Mutating an antibody Fv against a HicB-like antitoxin

The target is a bacterial HicB-like antitoxin domain-containing protein.

Target sequence: MKRKKKIKKNIFNYTVIFEPAKEGGFIIHVPALPGCHTQGETLDEAYQMAQDAIYGYIKTLQQMRKEVPIEVGDSIVARIPVKI

Starting Fv, with heavy (HC) and light (LC) chains each numbered sequentially: VH: QVQLVQSGAEVKKPGASVKVSCKASGYTFTYSIISWVRQAPGQGIEWMGWINPGDGKTNYAQKVQGRVTMTTDRSTSTAYMDLRSLRSDDTAVYYCARYNYWGIFGKLYQLSLAVWGQGTTVTVSS VL: DVVMTQSPLSLPVTLGQPASISCRSSQSVVDEFGFNLLNWFQQRPGQSPRRLIYKASTRASGVPDRFSGSGSGTDFTLKISRVEAEDVGFYYCMQGLQGPNTFGGGTKVEIK

Computed backbone of the complex, before any changes:
Amino acid sequence: MKRKKKIKKNIFNYTVIFEPAKEGGFIIHVPALPGCHTQGETLDEAYQMAQDAIYGYIKTLQQMRKEVPIEVGDSIVARIPVKI
Amino acid sequence: QVQLVQSGAEVKKPGASVKVSCKASGYTFTYSIISWVRQAPGQGIEWMGWINPGDGKTNYAQKVQGRVTMTTDRSTSTAYMDLRSLRSDDTAVYYCARYNYWGIFGKLYQLSLAVWGQGTTVTVSS
Amino acid sequence: DVVMTQSPLSLPVTLGQPASISCRSSQSVVDEFGFNLLNWFQQRPGQSPRRLIYKASTRASGVPDRFSGSGSGTDFTLKISRVEAEDVGFYYCMQGLQGPNTFGGGTKVEIK
């Protein structure tokens, strides 16, 4: 269960996964923010687009008076090999 | 890579029609609005309209209203701009351009015209 | 329609010197998230426009850092810190908030 926390002016961190797209560039995944999506043509652009999308997501939740998900820094991302 | 590849140059007589194509690749075609603009020789950029490939909705500049039709073909990821009743002042380079975007809660937000086609020269002369 | 006014219309500059281009919109171009939806494009002679700046101050990928954008609301500026020969051409602002998205009249940058 995530802790309830009022959003401050400080920077909050969200885990972002950059998935290379078949057509080139990167698709953005933000595990803590379901329904937040974007992509960029380069990694640098994808990073900037992710910042904008996350900002918009948080602002929308605030306008709806809903709780903003906060990562507490205990997520681990790994690649696990599986033989079939 | 995101690319917009336009059809070749056209020479037309006054009163004819022209249909310019714009084939998109490197992104999800239905997520981004396509804008059409033109640039007459030695002139600035004039917006003609846009089309949303996701729902087919269009918005046309008043100056070309009634003479322009914008369509898309989702199966080929191609946008089309059909300009009818051509006049000599329609002589221009026509560009398609697409927005980059982001989405939240099922809504898409168009941010800037990130990618431009190479241009299609249309010459209208007797 | 939102009217975009650029100045100057013609800007002769000396190589290595700074250049500054102004763009004013007839209405605010700030969206519901506080983003200034103001874009700058460069068009070199005989070429398609290319994006330089979006959101008023965000440099597009691959654009040299001598280009910078500033401003908010209705007043915006594109600066070139040291003009190079390859910077010759036309520069356009565009607002991205209201349909139709409208362009400024352009500024011709040339080396004197």

All structures and binding outcomes here are computer predictions, with rankings taken from how a model scores the interface, and none has been measured.

The first variant is HC G26Y + HC I104N + LC F35K. HC G26 grazes target E23, G24 and Q39, HC I104 rests on target C36, G56 and Y57, and LC F35 lies against target D52 and Y55. The variant ranks lower than the start, which remains the current lead. No reliable pose emerges, though making two hydrophobic contact residues polar is a plausible cause.

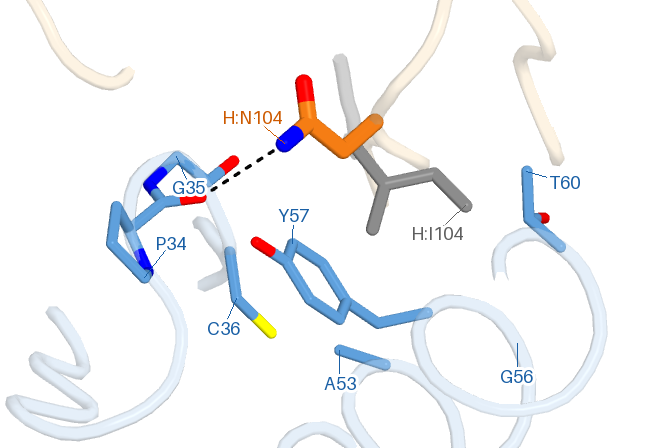
HC I104N near target C36, G56 and Y57, with the old side chain gray, the new one orange and target residues blue. Here and below, any dashes link polar atoms that lie close in one sampled model; the text goes by what most predictions agree on, which may be fewer bonds.

In HC F105A + LC T58S, the replaced phenylalanine sits against target Y57, T60 and L61, while the threonine only brushes target Q48. This pair is inferior by the score. The model cannot place it with confidence, but losing the ring probably leaves that helical surface uncovered.

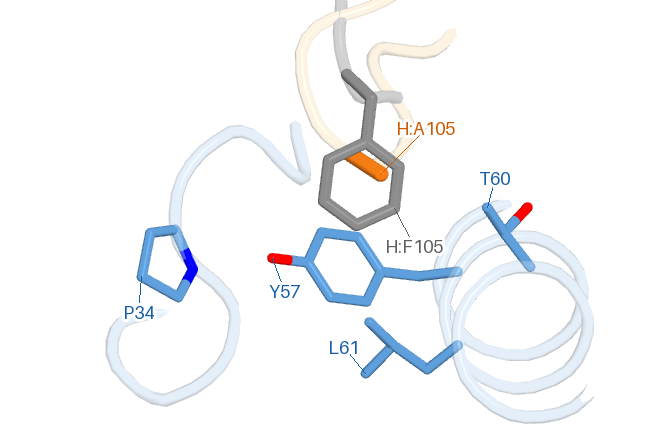
HC F105A beside target Y57, T60 and L61.

Next comes HC W102F + LC Y54L. The tryptophan contacts target A53 and G56, and the tyrosine hydrogen-bonds to target Q48. The variant ranks far higher and becomes the current lead. HC F102 settles against target M49, D52 and A53, LC L54 finds no lasting partner, and HC I104 leaves target C36. The smaller ring may fit the helix better, although neither mutation is tested alone.

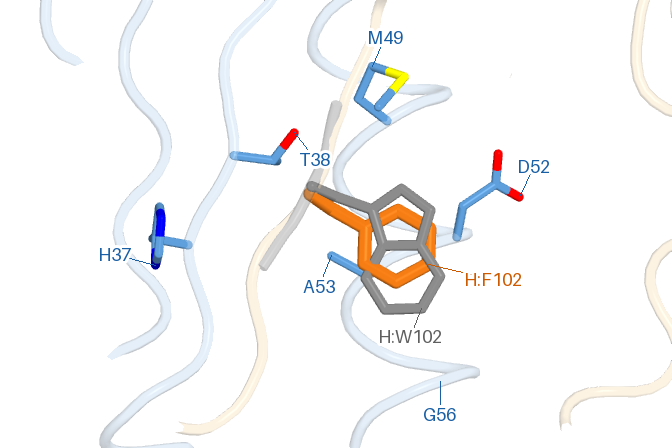
HC W102F among target M49, D52, A53 and G56.

HC R98Y + LC F33Q changes an arginine that forms a salt bridge with target E41 and a ring lying on target Y55, G56 and K59. It ranks far lower than the current lead. Without a dependable pose, the cause is uncertain: the lost charge pair and the lost aromatic surface could both matter.

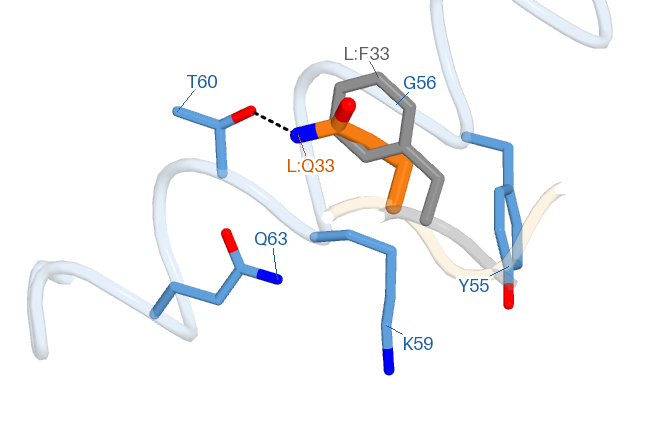
LC F33Q with target Y55, G56 and K59.

HC R98H + HC G103N alters the same arginine and a glycine whose backbone hydrogen-bonds to that of target H37. By the score, the result is inferior. HC N103 keeps the backbone bond, but HC H98 hardly reaches target E41. Histidine is shorter and mostly neutral, so it is probably a poor substitute in a salt bridge.

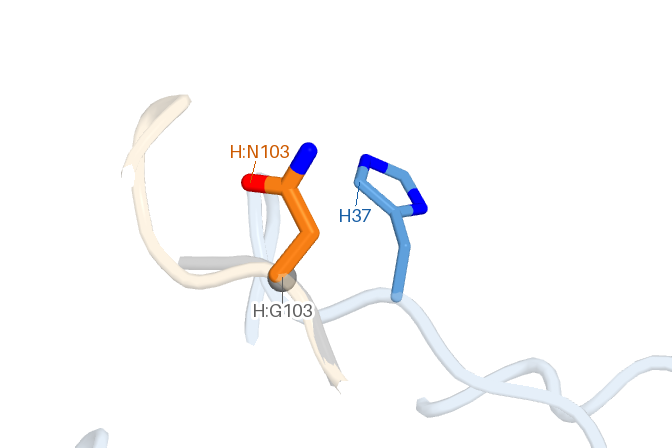
HC G103N next to target H37.

HC Y101G + HC F102A replaces neighbors in the third HC binding loop. The tyrosine hydrogen-bonds to target T38 and Q39 and leans on the latter, while the phenylalanine meets target M49, D52 and A53. The variant ranks far lower. Its pose is unresolved, but removing both rings likely empties the middle of the interface, and glycine may loosen the loop.

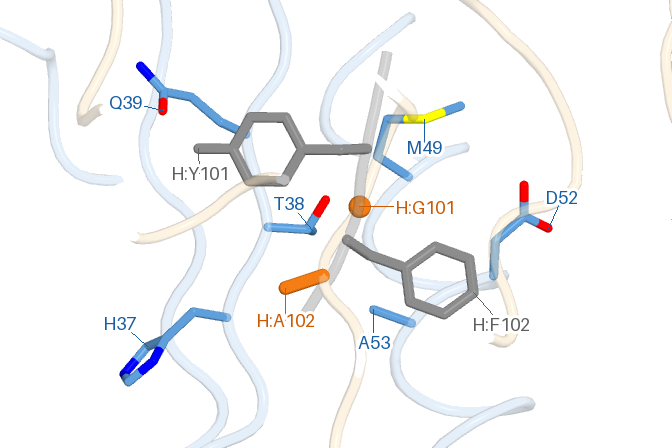
HC Y101G + HC F102A with target T38, Q39, M49, D52 and A53.

In HC N100S + HC F105D + LC T58Y, the asparagine touches target M49, the phenylalanine covers target Y57, T60 and L61, and the threonine skims target Q48. This combination is far inferior by the score. HC S100 and LC Y58 keep similar contacts, whereas HC D105 retains only a backbone bond to target G35. A short, charged side chain probably suits that largely nonpolar patch poorly.

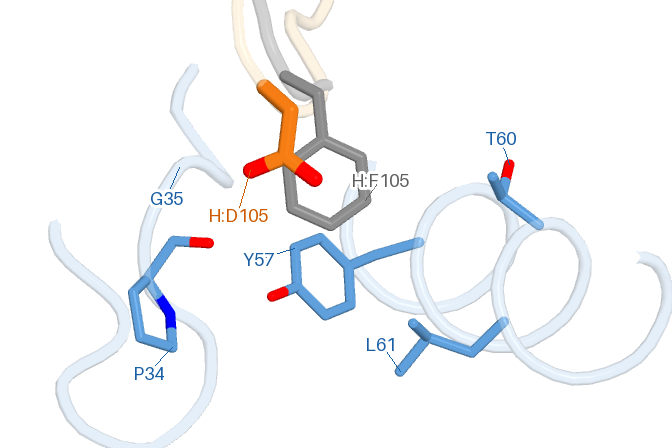
HC F105D near target G35, Y57, T60 and L61.

HC G103S + LC L54Y changes the glycine bonded to target H37 and returns a leucine with no stable contact to the original tyrosine. It ranks higher, and both mutations pass into the current lead. HC S103 preserves the backbone bond, and LC Y54 again hydrogen-bonds to target Q48. That restored bond may explain the gain, though the serine could also contribute.

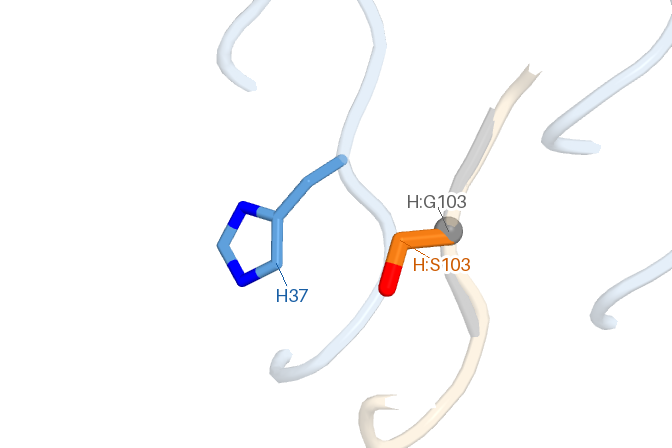
HC G103S beside target H37.

HC T28A + HC Q110L + LC L97V involves a threonine that lightly touches target Q39 and two residues with no persistent target contact. The variant is superior by the score and becomes the current lead. HC A28 grazes target A21, E23 and G24, and the other two still lack steady partners. Nearby HC Y27 now lies against target Q39, G40 and E41, while HC L111 loses contact with target D52. The benefit may be indirect, arising from a resettled loop.

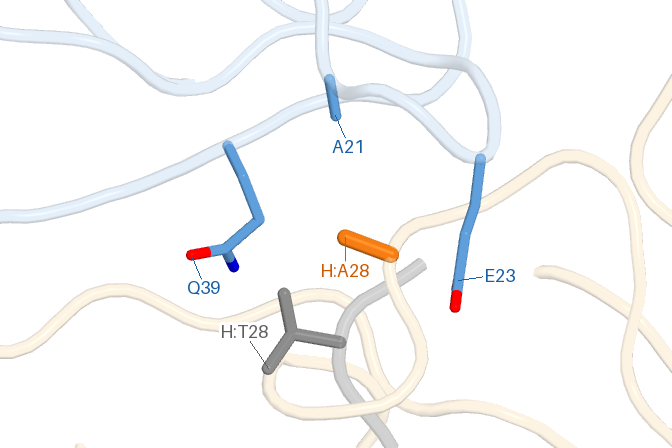
HC T28A with target A21, E23 and Q39.

In HC Y101R + HC L111F, the tyrosine rests on target Q39 and bonds through its backbone to target T38 and Q39, and the leucine touches target M49. The pair ranks far lower. Those contacts survive, and HC F111 adds target D52, but LC E32 loses a backbone hydrogen bond to target Q63. The contacts do not readily explain so large a drop.

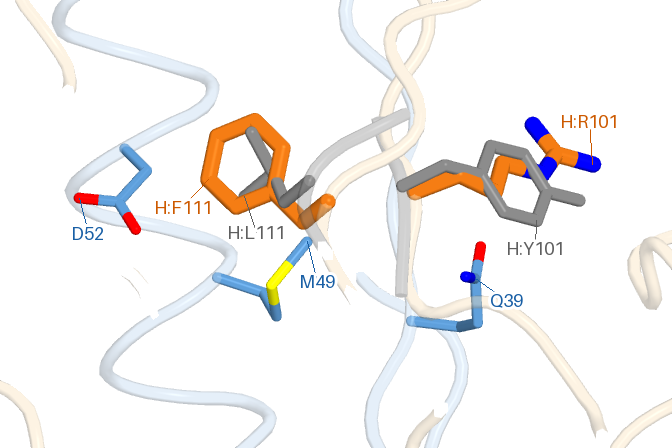
HC Y101R + HC L111F near target Q39, M49 and D52.

HC Y27W + HC F102W + LC F35L changes three aromatic residues. HC Y27 bonds to the backbone of target E23 and covers target Q39 to E41, HC F102 meets target T38, D52 and A53, and LC F35 touches target D52 and Y55. The score places this variant far lower. HC W27 trades the E23 bond for one to target G40, HC W102 exchanges target D52 for G56, and LC L35 exchanges target Y55 for R3. HC Y31, R98 and N100 lose packing while HC A114 and V115 gain some, suggesting that the bulkier rings disturb the surrounding fit.

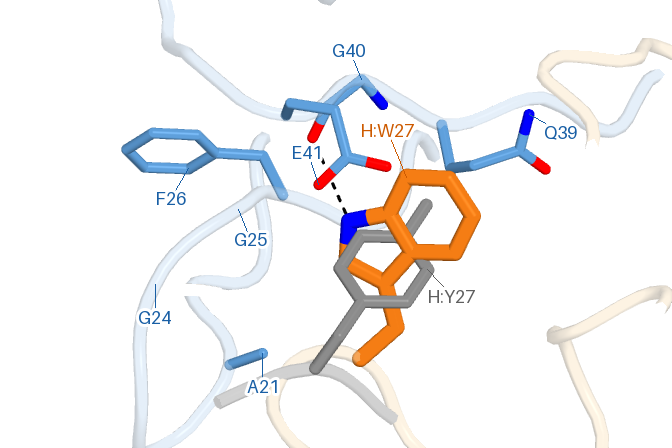
HC Y27W with target G25, Q39, G40 and E41, the old binder overlaid on the new pose.

HC N100V + HC Y101I replaces the asparagine against target M49 and the tyrosine at target T38 and Q39. It is inferior by the score. HC V100 still touches target M49, but HC I101 keeps only the bond to target T38, and HC Y27 loses its packing. Side chains that branch close to the backbone may fit poorly here, costing the contacts with target Q39.

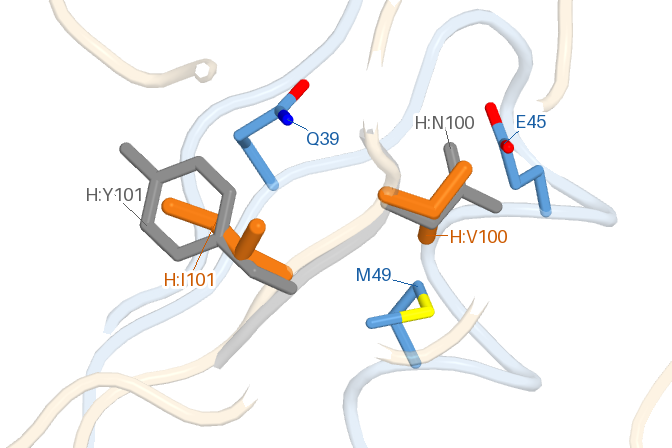
HC N100V + HC Y101I beside target Q39, E45 and M49.

For HC I104W + LC F35V, the isoleucine starts against target G56, Y57 and T60, and the phenylalanine against target D52 and Y55. The variant ranks far lower. HC W104 adds target A53 and a hydrogen bond to target T60, but LC V35 has no steady contact. The pose shifts, and HC V2 and Y27 lose contacts. Either the larger residue or the missing LC ring could be unseating the binder.

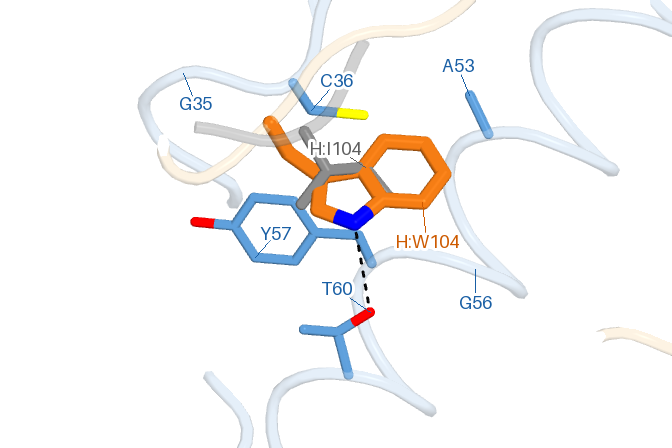
HC I104W among target A53, G56, Y57 and T60.

HC Y101L + HC V115I + LC F35V changes the tyrosine at target T38 and Q39, a valine just reaching target E41, and the ring on target D52 and Y55. This set ranks lower. HC L101 keeps only the bond to target T38, HC I115 remains marginal, and LC V35 merely brushes target Y55. HC L111 gains target D52, but HC Y27 loses its packing. Reduced aromatic contact is a likely cause.

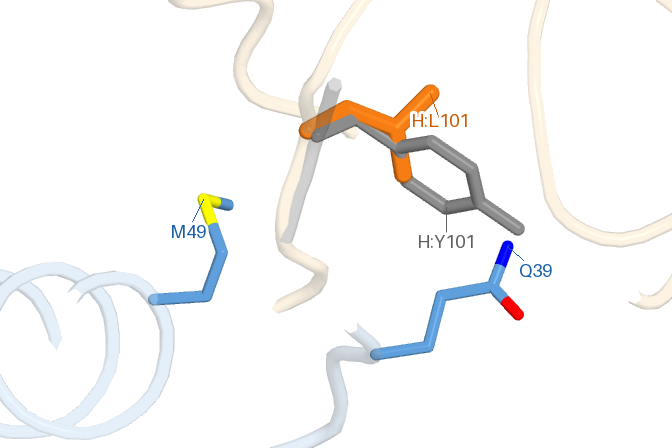
HC Y101L with target Q39 and M49.

In HC Y31R + HC L111D + LC F35L, the tyrosine lies on target I27 and Q39, the leucine on target M49, and the phenylalanine on target D52 and Y55. By the score, it is far inferior. HC R31 keeps its partners and adds a backbone bond to target Q39, but LC L35 holds only target Y55, and HC Y27 and Y101 lose packing. HC D111 sits close to target D52, where repulsion between the carboxylates probably contributes.

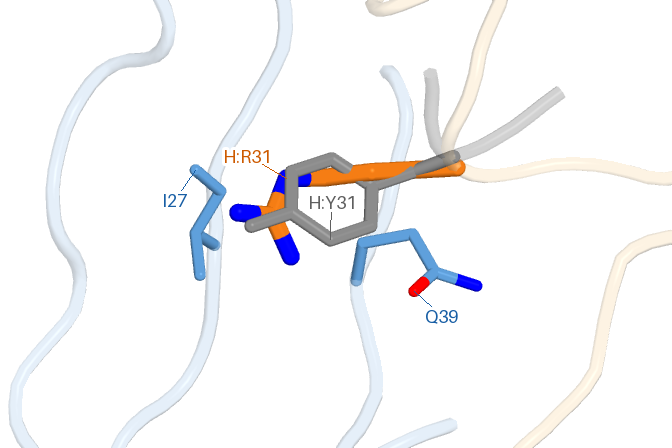
HC Y31R beside target I27 and Q39.

HC Y31F + HC N100Y mutates the tyrosine on target I27 and Q39 and the asparagine on target M49. The pair ranks lower. HC F31 keeps both contacts, and HC Y100 retains target M49 while adding hydrogen bonds to target E41 and E45. These contacts leave the result unexplained, a reminder that extra bonds need not improve predicted binding.

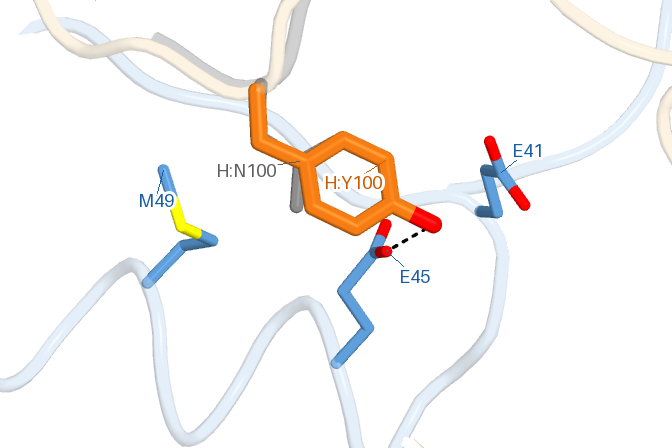
HC N100Y near target E41, E45 and M49.

HC R98T + HC F105N replaces the arginine paired with target E41 and the ring on target G35, Y57, T60 and L61. It proves far inferior by the score. HC T98 scarcely reaches target E41, HC N105 keeps only its backbone bond to target G35, and HC Y27 loses its packing. Giving up both a salt bridge and a hydrophobic anchor is the likely reason.

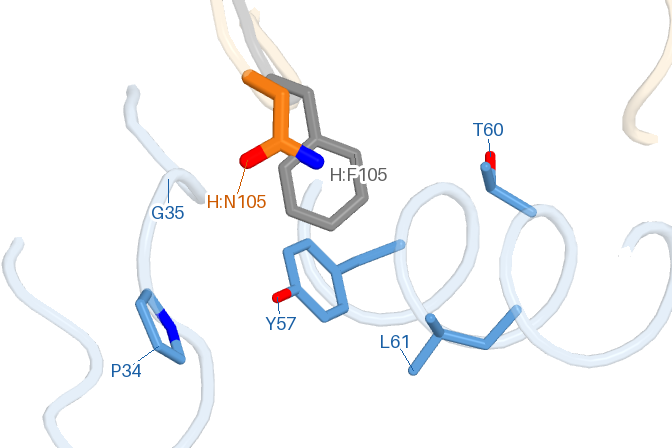
HC F105N with target G35, Y57, T60 and L61.

The best design overall carries HC T28A + HC W102F + HC G103S + HC Q110L + LC L97V, with LC Y54 restored. It ranks far higher than the start, and its interface is predicted with confidence.

Final sequence: VH: QVQLVQSGAEVKKPGASVKVSCKASGYAFTYSIISWVRQAPGQGIEWMGWINPGDGKTNYAQKVQGRVTMTTDRSTSTAYMDLRSLRSDDTAVYYCARYNYFSIFGKLYLLSLAVWGQGTTVTVSS VL: DVVMTQSPLSLPVTLGQPASISCRSSQSVVDEFGFNLLNWFQQRPGQSPRRLIYKASTRASGVPDRFSGSGSGTDFTLKISRVEAEDVGFYYCMQGVQGPNTFGGGTKVEIK

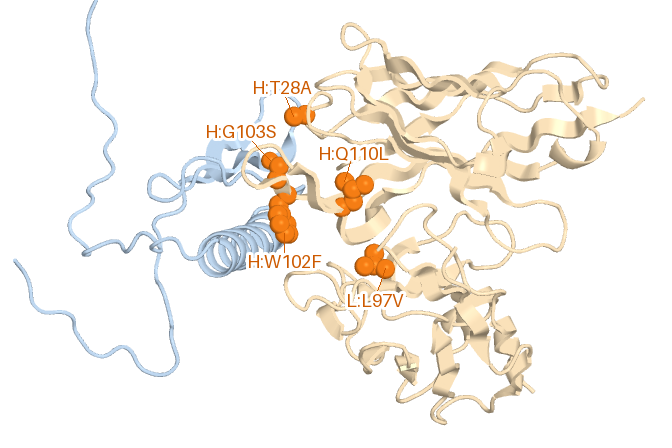
The final complex, with the target pale blue, the binder pale orange and side chains that differ from the start as orange spheres.

The predictions favor a binder whose third HC loop uses its backbone at HC 101, 103 and 105 to hydrogen-bond along target G35 to Q39, while nonpolar side chains cover the adjacent helix. The preferred residues are phenylalanine at HC 102 against target D52 and A53, isoleucine at HC 104 and phenylalanine at HC 105 around target Y57 and T60, and leucine at HC 111 on target M49. Aromatic rings at LC 33 and 35 flank target Y55, and a small serine suits HC 103.

Around target Q39, the predictions favor tyrosines at HC 27, 31 and 101. The best design also pairs HC R98 with target E41, LC K55 with target D52, and LC Y54 with target Q48.

Because the mutations come in groups, each preference is an inference. The rankings argue against small or polar residues at HC 105, replacing HC R98, HC Y101 or the LC rings, putting an acid near target D52, and enlarging HC 27, 102 or 104 to tryptophan.